Antibody substitutions against a DUF2283 domain-containing protein

The starting design is an antibody Fv modelled against a DUF2283 domain-containing protein, lying mostly across the target's beta strands and reaching into neighbouring loops. None of these antibodies has been made or assayed, so every structure and outcome is a prediction.

Target sequence, possibly one domain of the protein: MEGLKNLVVEDLSKLWIEYDRNTDTLYINFGEGEPDESVLIGDNVIANIREGRLISIIVTDFSRLAGL

Starting Fv: VH: EVQLVQSGAEVKKPGSSVKVSCKASGYTSGYPTINWVRQAPGQGLEWMGEITIGPGSKFYAQKFQGRVTITADKSTSTAYMELSSLRSEDTAVYYCARNGDTPDAYRSMAYWGQGTTVTVSS VL: DIQMTQSPSSLSASVGDRVTITCRISENIDNELAWYQQKPGKAPKLLIYAADNLEDGVPSRFSGSGSGTDFTLTISSLQPEDFATYYCQHTKKIPATFGQGTKLEIK

Computed backbone of the complex, before any changes:
Amino acid sequence: MEGLKNLVVEDLSKLWIEYDRNTDTLYINFGEGEPDESVLIGDNVIANIREGRLISIIVTDFSRLAGL
Amino acid sequence: EVQLVQSGAEVKKPGSSVKVSCKASGYTSGYPTINWVRQAPGQGLEWMGEITIGPGSKFYAQKFQGRVTITADKSTSTAYMELSSLRSEDTAVYYCARNGDTPDAYRSMAYWGQGTTVTVSS
Amino acid sequence: DIQMTQSPSSLSASVGDRVTITCRISENIDNELAWYQQKPGKAPKLLIYAADNLEDGVPSRFSGSGSGTDFTLTISSLQPEDFATYYCQHTKKIPATFGQGTKLEIK
């Protein structure tokens, strides 16, 4: 749960963002591959980690959190 | 139409492993989250863990941490649950279940597989 | 983990009766609770999500209510096919947990 403080982002040059309107979920991708660890931050943010590097972030209930 | 089809029943000896598959098919949008839930004879429902097919996010119930491995194959939309070091107490029906299609139903289990009976006996 | 306690553990009722089943949660989960019906030998079936939203295809005699820590499933006029075990489940966070179940027997 404290593992996010020192994480290295996989590759900012590969950043892409996807929003799923049906589930109101934002996906922020920094790299490829399957995560070996996933961390829930609060209720709505999931960080996906592979070999100590952050490869994606998932934000559920996104429109509500963003005030939309 | 969303369908979840699970692999067939298994009979296992104590100390071995079992791997159950769950193929999600039908029209879907977004990335499905597949939950694994088991039910021992005469007992209630017990959540084991989940995986989101696509991003590969995975979470495990603490009771099963170290014995369960949940994986997915994005190309076939199939999730797998492997339980190792089997004991007689692991005899149960194992279900996979998928999230609903709306924000309010996202963490609900709207679609269920038919169940896979795993029997662990000497 | 969030603890969930259903009441009663079992009950018997007659066709036509109004039945209520409660679920008490160890912390505030807002409206994030689901109800499931399970008949013997079958997979569970989602009845109610987000406390009071009826899943498509579920008869209108089923309803859900509550928020925070106390939730209720109501069957307004019990039918013979409602013989089953009922489970609540929170949808607030990971890990998911289920109540222990309520077995409904019809006289």

Binder residues are marked HC or LC for the heavy or light chain, and unmarked residues belong to the target. Numbering runs sequentially along each chain rather than following an antibody scheme.

In CDR-H1, HC S29 hydrogen bonds to N22, while HC Y31 hydrogen bonds to E18 and rests against it and Y27. In CDR-H2, HC P55 lies on Y27 and I58, HC S57 hydrogen bonds to N48, HC K58 makes a backbone hydrogen bond with S38, and HC F59 covers S38, V39, L40 and I46. CDR-H3 places HC P103 against N22, T23 and D24 and HC Y106 against T23 and T60, with HC R107 hydrogen bonding to the D43 backbone. From CDR-L3, LC K92 forms a salt bridge with D43 and LC I94 leans on L40.

Each candidate is built from and compared with the template, meaning the best design so far.

HC P103A ranks higher than the starting design. The proline sat against the N22, T23 and D24 turn. Alanine keeps the T23 contact and forms a backbone-to-backbone hydrogen bond with N22. Proline has no amide hydrogen to donate and restricts the backbone, so removing it plausibly lets the loops pair up. This candidate becomes the template.

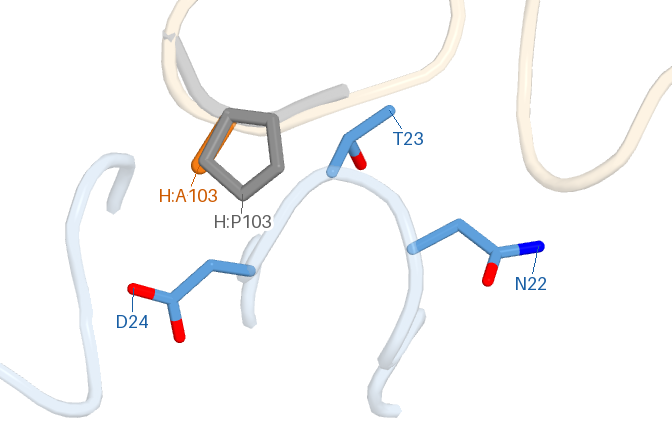
HC P103A beside target N22, T23 and D24, with the old side chain gray, the new one orange and target residues blue. Throughout, dashed lines are the polar contacts of just the one model drawn; the text counts only contacts that most of the models share.

HC S57W together with HC D101E scores far below the template. No reliable binding pose emerges, so there are no new contacts to read. The serine was hydrogen bonded to N48, whereas the aspartate only grazed N22 and T23. A bulky indole crowding the serine's site is a reasonable suspicion, but the pair cannot be separated. Both are dropped.

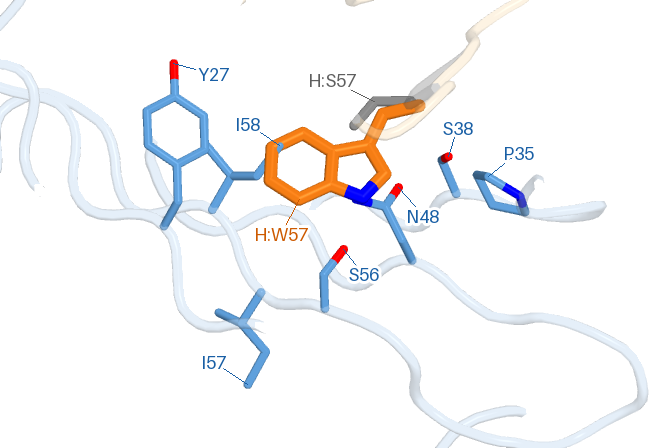
HC S57W, laid onto the earlier design's pose, near target Y27, S38, N48 and I58.

HC T102Y underperforms in silico and is not kept. Threonine and tyrosine alike only brush N22 and T23. The larger ring finds no additional partner, and the contacts do not explain the decline.

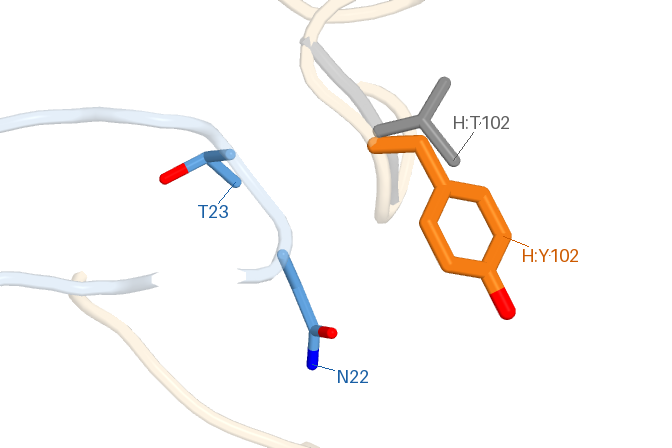
HC T102Y with target N22 and T23.

With HC P55Y, the candidate scores above the template. Tyrosine retains the proline's packing against Y27 and I58, extends it to N29 and S56, and hydrogen bonds to E18 and N29. A ring tipped with a hydroxyl seems well matched to this surface, where hydrophobic and polar side chains sit together. A salt bridge between LC K93 and D43 disappears, but the substitution is carried forward.

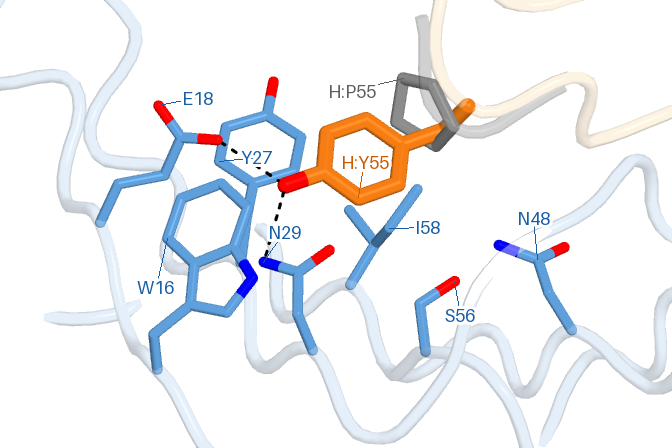
HC P55Y among target E18, Y27, N29, S56 and I58.

LC P95F ranks about level with the template. The proline had no consistent target contact, and phenylalanine just reaches L40, while neighbouring LC I94 picks up packing against I46. These peripheral additions apparently count for little, and the proline stays.

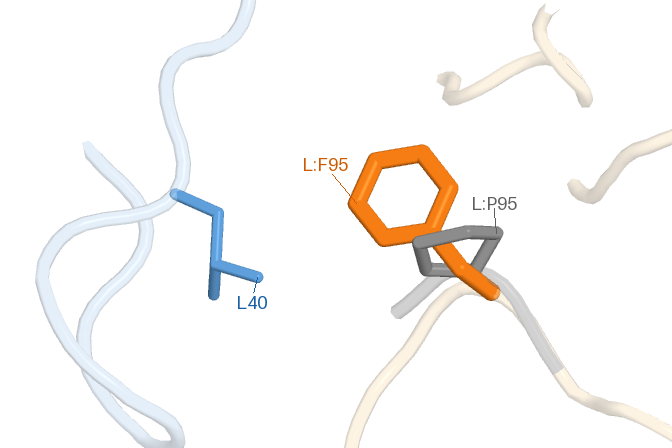
LC P95F next to target L40.

HC K58F outperforms the template in silico. The backbone hydrogen bond with S38 survives, and the ring now lies against D36 and E37. Lysine might look the natural partner for those acidic residues, but it formed no salt bridge with them. Acidic side chains also offer carbon surface, and covering it with a flat ring probably accounts for the gain. The phenylalanine joins the template.

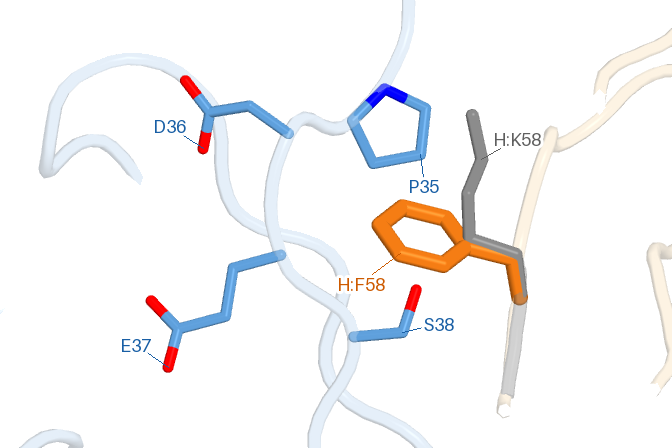
HC K58F alongside target P35, D36, E37 and S38.

For LC E32K in CDR-L1, the ranking is essentially unchanged. Glutamate had no stable contact, and lysine comes only fleetingly near D61. The charge reversal looks sensible on paper, but no salt bridge forms, and it is not adopted.

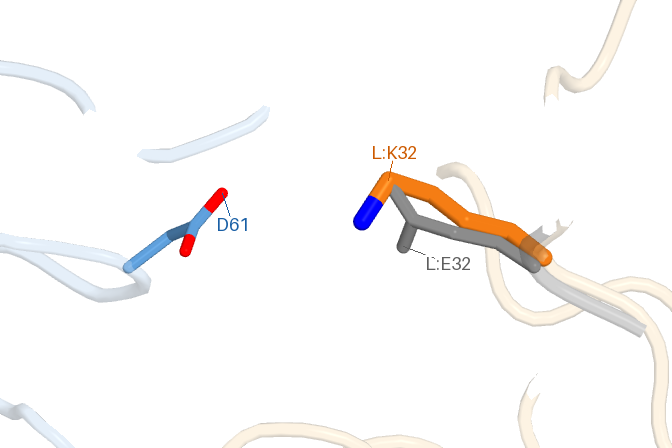
LC E32K near target D61.

The combination of HC T33V and LC K93R ranks better than the template. HC position 33 makes no sustained target contact with either side chain. LC K93 rested against D43, and arginine keeps that contact while adding a salt bridge, for which its broad guanidinium group is well suited. That is the visible change, but valine could help indirectly by shaping its loop, so neither gets sole credit. Both enter the template.

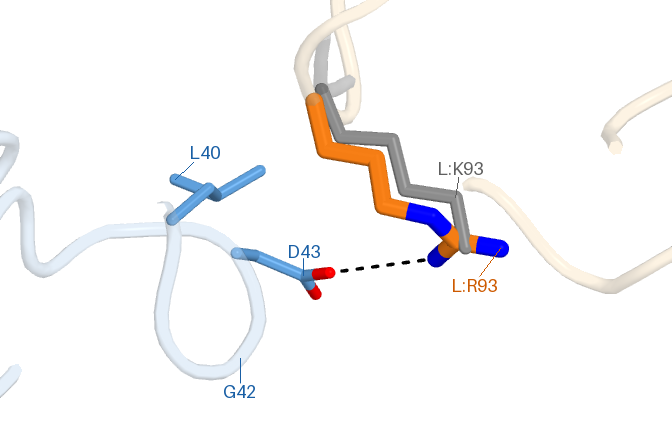
LC K93R with target L40, G42 and D43.

HC F59D ranks far lower and is discarded. Phenylalanine covered S38, V39, L40 and I46, and aspartate holds on to none of them. The HC S57 hydrogen bond to N48 and the LC K92 packing against D43 also go. A short, charged side chain is a poor cover for a hydrophobic patch, and the wider losses suggest that the ring helps seat the whole Fv.

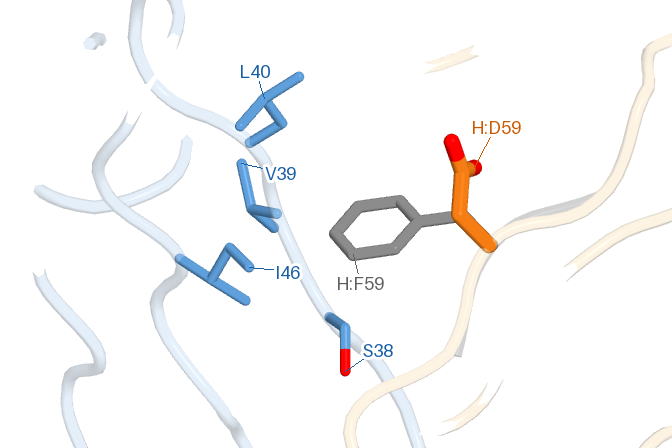
HC F59D at target S38, V39, L40 and I46.

HC S57E scores well below the template, a large drop. Glutamate gives up the hydrogen bond to N48 and lies against I46 and I58, where hydrophobic neighbours offer nothing to offset its charge. HC Y55 also loses its bond to E18, HC F58 its contact with E37, and LC K92 its packing against D43. The site seems unable to take a long acidic side chain without disturbing its surroundings, and serine is retained.

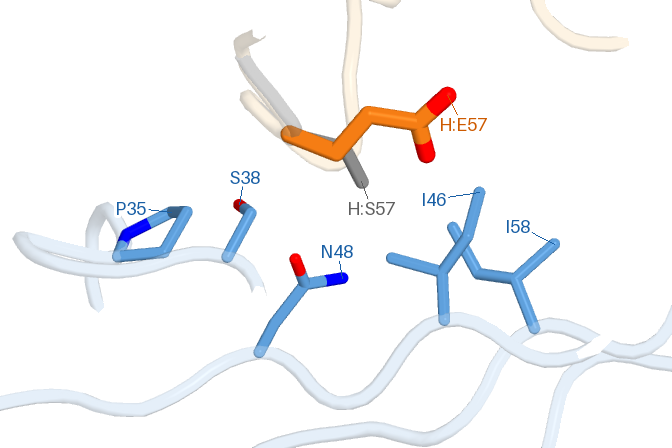
HC S57E among target S38, I46, N48 and I58.

HC Y55R underperforms by a wide margin in silico. Arginine forms a salt bridge with E18 and still touches Y27, but the tyrosine's contacts with N29, S56 and I58 vanish. So do the HC S57 bond to N48 and the HC A103 contact with T23. An ion pair apparently cannot replace the ring's broad fit, so tyrosine stays.

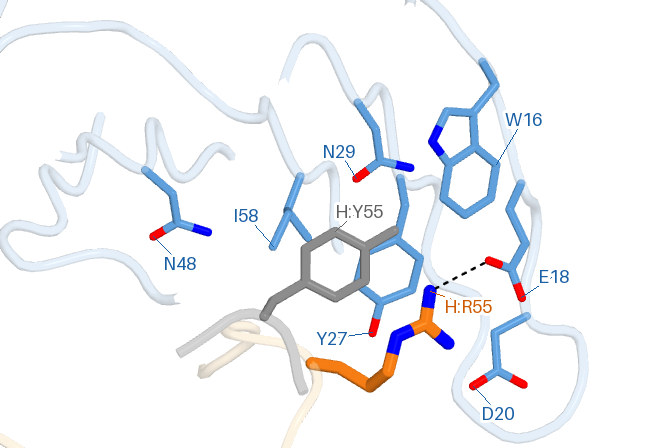
HC Y55R with target E18, Y27, N29 and I58.

HC G30R scores much the same as the template. Where glycine skimmed D20, arginine reaches E18 and makes a salt bridge. The cost of desolvating the charges and ordering a long side chain may cancel the benefit. The template keeps its glycine.

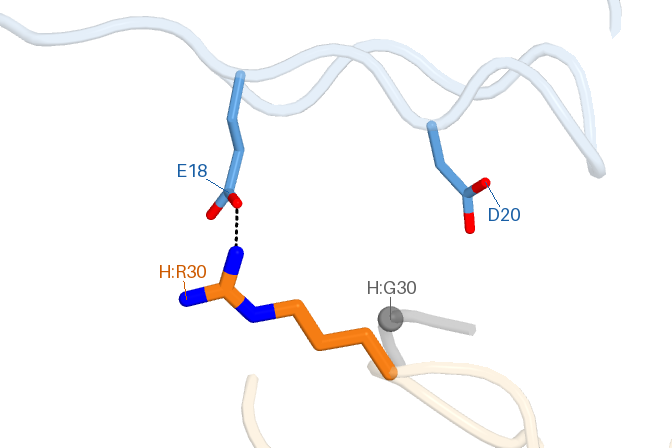
HC G30R near target E18 and D20.

With HC F58G, the design ranks far worse. The packing against D36 and E37 is gone, and the backbone hydrogen bond with S38 fades to a marginal contact. HC T52 gains a contact with I58, but HC S57 lets go of N48, and LC K92 loses both its packing and its salt bridge with D43. Glycine probably loosens the loop as well as removing the ring's surface. It is not carried forward.

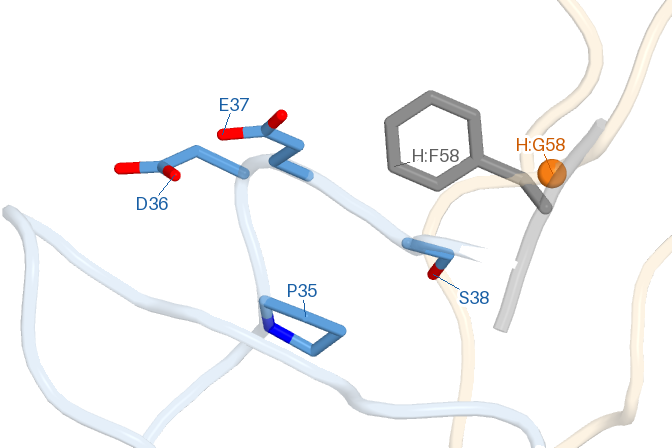
HC F58G beside target D36, E37 and S38.

Pairing HC Y55T with LC I94W gives a candidate that ranks lower. Threonine touches Y27 and I58, as the original proline did, but loses the hydrogen bonds to E18 and N29 and the packing against N29 and S56. Tryptophan settles onto L40 and I46, which the isoleucine only brushes in this template. Elsewhere, HC R107 gains a hydrogen bond to T60, LC K92 stops packing against D43, and LC E32 comes close to the like-charged D61. Losing the tyrosine is a likely cause, though the tryptophan's own effect is unknown. Neither is kept.

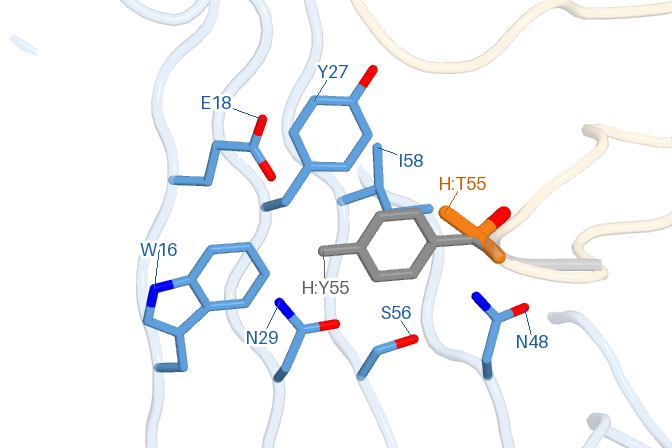
HC Y55T among target E18, Y27, N29, S56 and I58.

LC K92R ranks neither higher nor lower to any clear degree. Both side chains lie against D43 and form a salt bridge with it, so either positive group seems to serve. LC E32 also ends up near D61, a potentially repulsive pairing. Lysine remains.

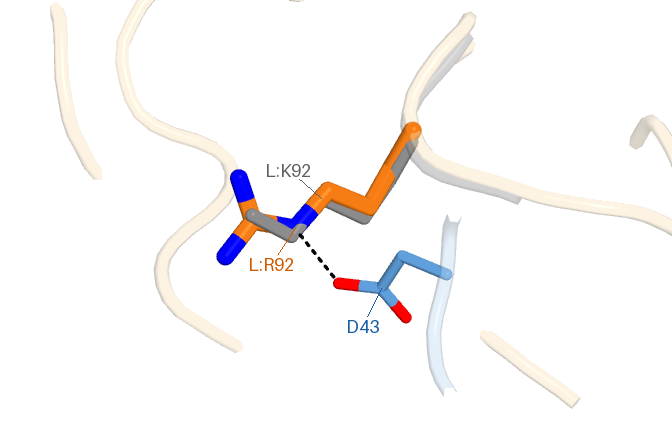
LC K92R facing target D43.

HC F58L plus HC R107K scores below the template. Leucine preserves the backbone hydrogen bond with S38 but not the packing against D36 and E37. Lysine loses the arginine's hydrogen bond to the D43 backbone and makes only glancing contact with D43, N44 and T60. Each conservative-looking swap removes an interaction, so either or both could be responsible, and both are set aside.

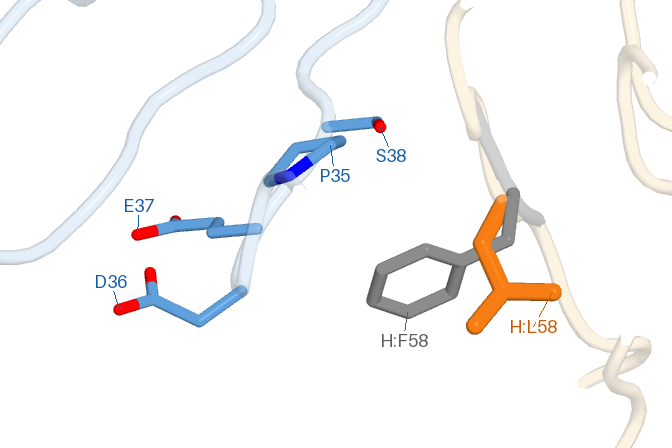
HC F58L alongside target D36, E37 and S38.

HC Y106L scores on a par with the template. Leucine lies against T23 and T60 just as tyrosine does, suggesting that this spot needs some nonpolar bulk but not specifically a ring or hydroxyl. The template is unchanged.

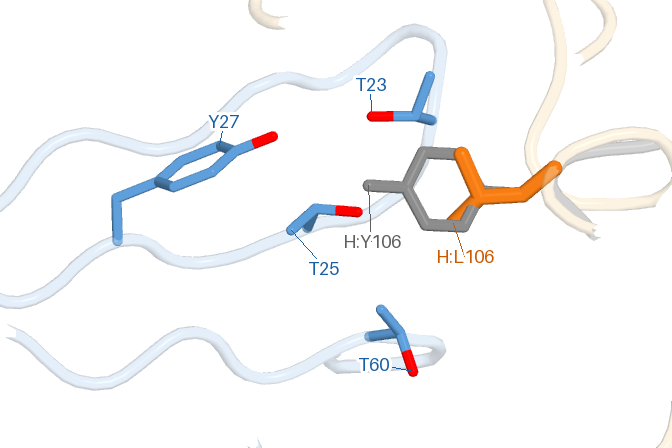
HC Y106L with target T23, T25, Y27 and T60.

HC S57T ranks about the same as the template. Threonine preserves the hydrogen bond to N48 and adds packing against I46 and N48. The extra methyl group fits without a clear benefit, consistent with the small hydroxyl being what matters. Serine stays.

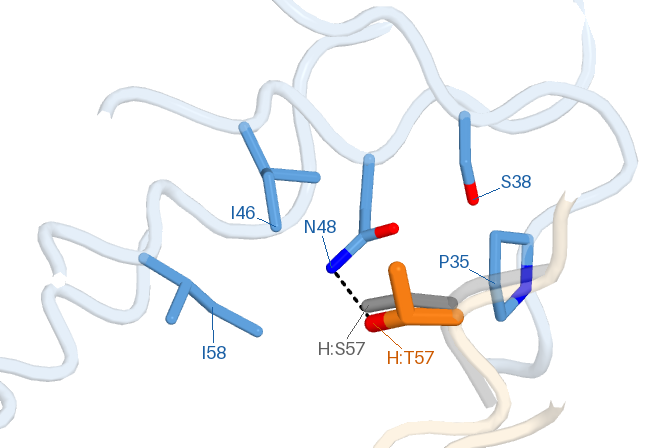
HC S57T near target S38, I46, N48 and I58.

The best design overall carries HC T33V, HC P55Y, HC K58F, HC P103A and LC K93R. It ranks far better than the starting design, and its interface is predicted with confidence.

Final Fv: VH: EVQLVQSGAEVKKPGSSVKVSCKASGYTSGYPVINWVRQAPGQGLEWMGEITIGYGSFFYAQKFQGRVTITADKSTSTAYMELSSLRSEDTAVYYCARNGDTADAYRSMAYWGQGTTVTVSS VL: DIQMTQSPSSLSASVGDRVTITCRISENIDNELAWYQQKPGKAPKLLIYAADNLEDGVPSRFSGSGSGTDFTLTISSLQPEDFATYYCQHTKRIPATFGQGTKLEIK

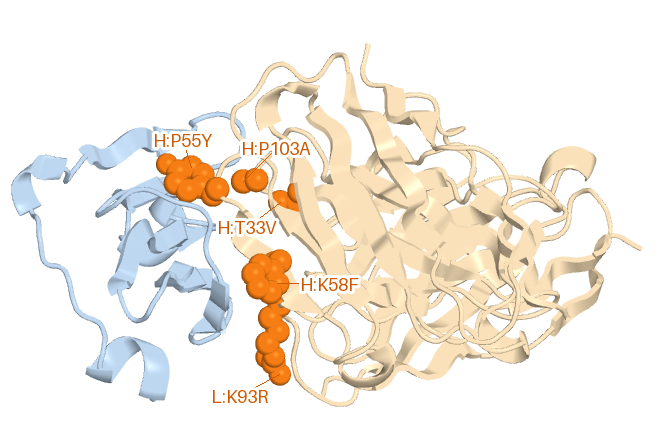
The whole final complex, with the target pale blue, the binder pale orange and side chains that differ from the start as orange spheres.

For this target, the predictions favor an interface centred on CDR-H2. They prefer tyrosine at HC 55 to span Y27 and I58 while hydrogen bonding to E18 and N29, and serine or threonine at HC 57 for N48. Phenylalanine suits both HC 58, against D36 and E37 with its backbone bonded to S38, and HC 59, over V39, L40 and I46.

Around that core, the modelled interface keeps HC Y31 on E18 and Y27, alanine at HC 103 for backbone pairing with N22, and tyrosine or leucine at HC 106 against T23 and T60. D43 is met by HC R107, lysine or arginine at LC 92, and arginine at LC 93, whose gain comes only in company with HC V33.

The predictions argue against acidic side chains at HC 57 or HC 59, arginine at HC 55, glycine at HC 58 and tyrosine at HC 102, and less certainly against a large ring at HC 57. Although the target surface is acidic, adding positive charge at HC 30 or LC 32 brings no clear computed gain, so preserving the aromatic packing and hydrogen bonds of CDR-H2 comes first.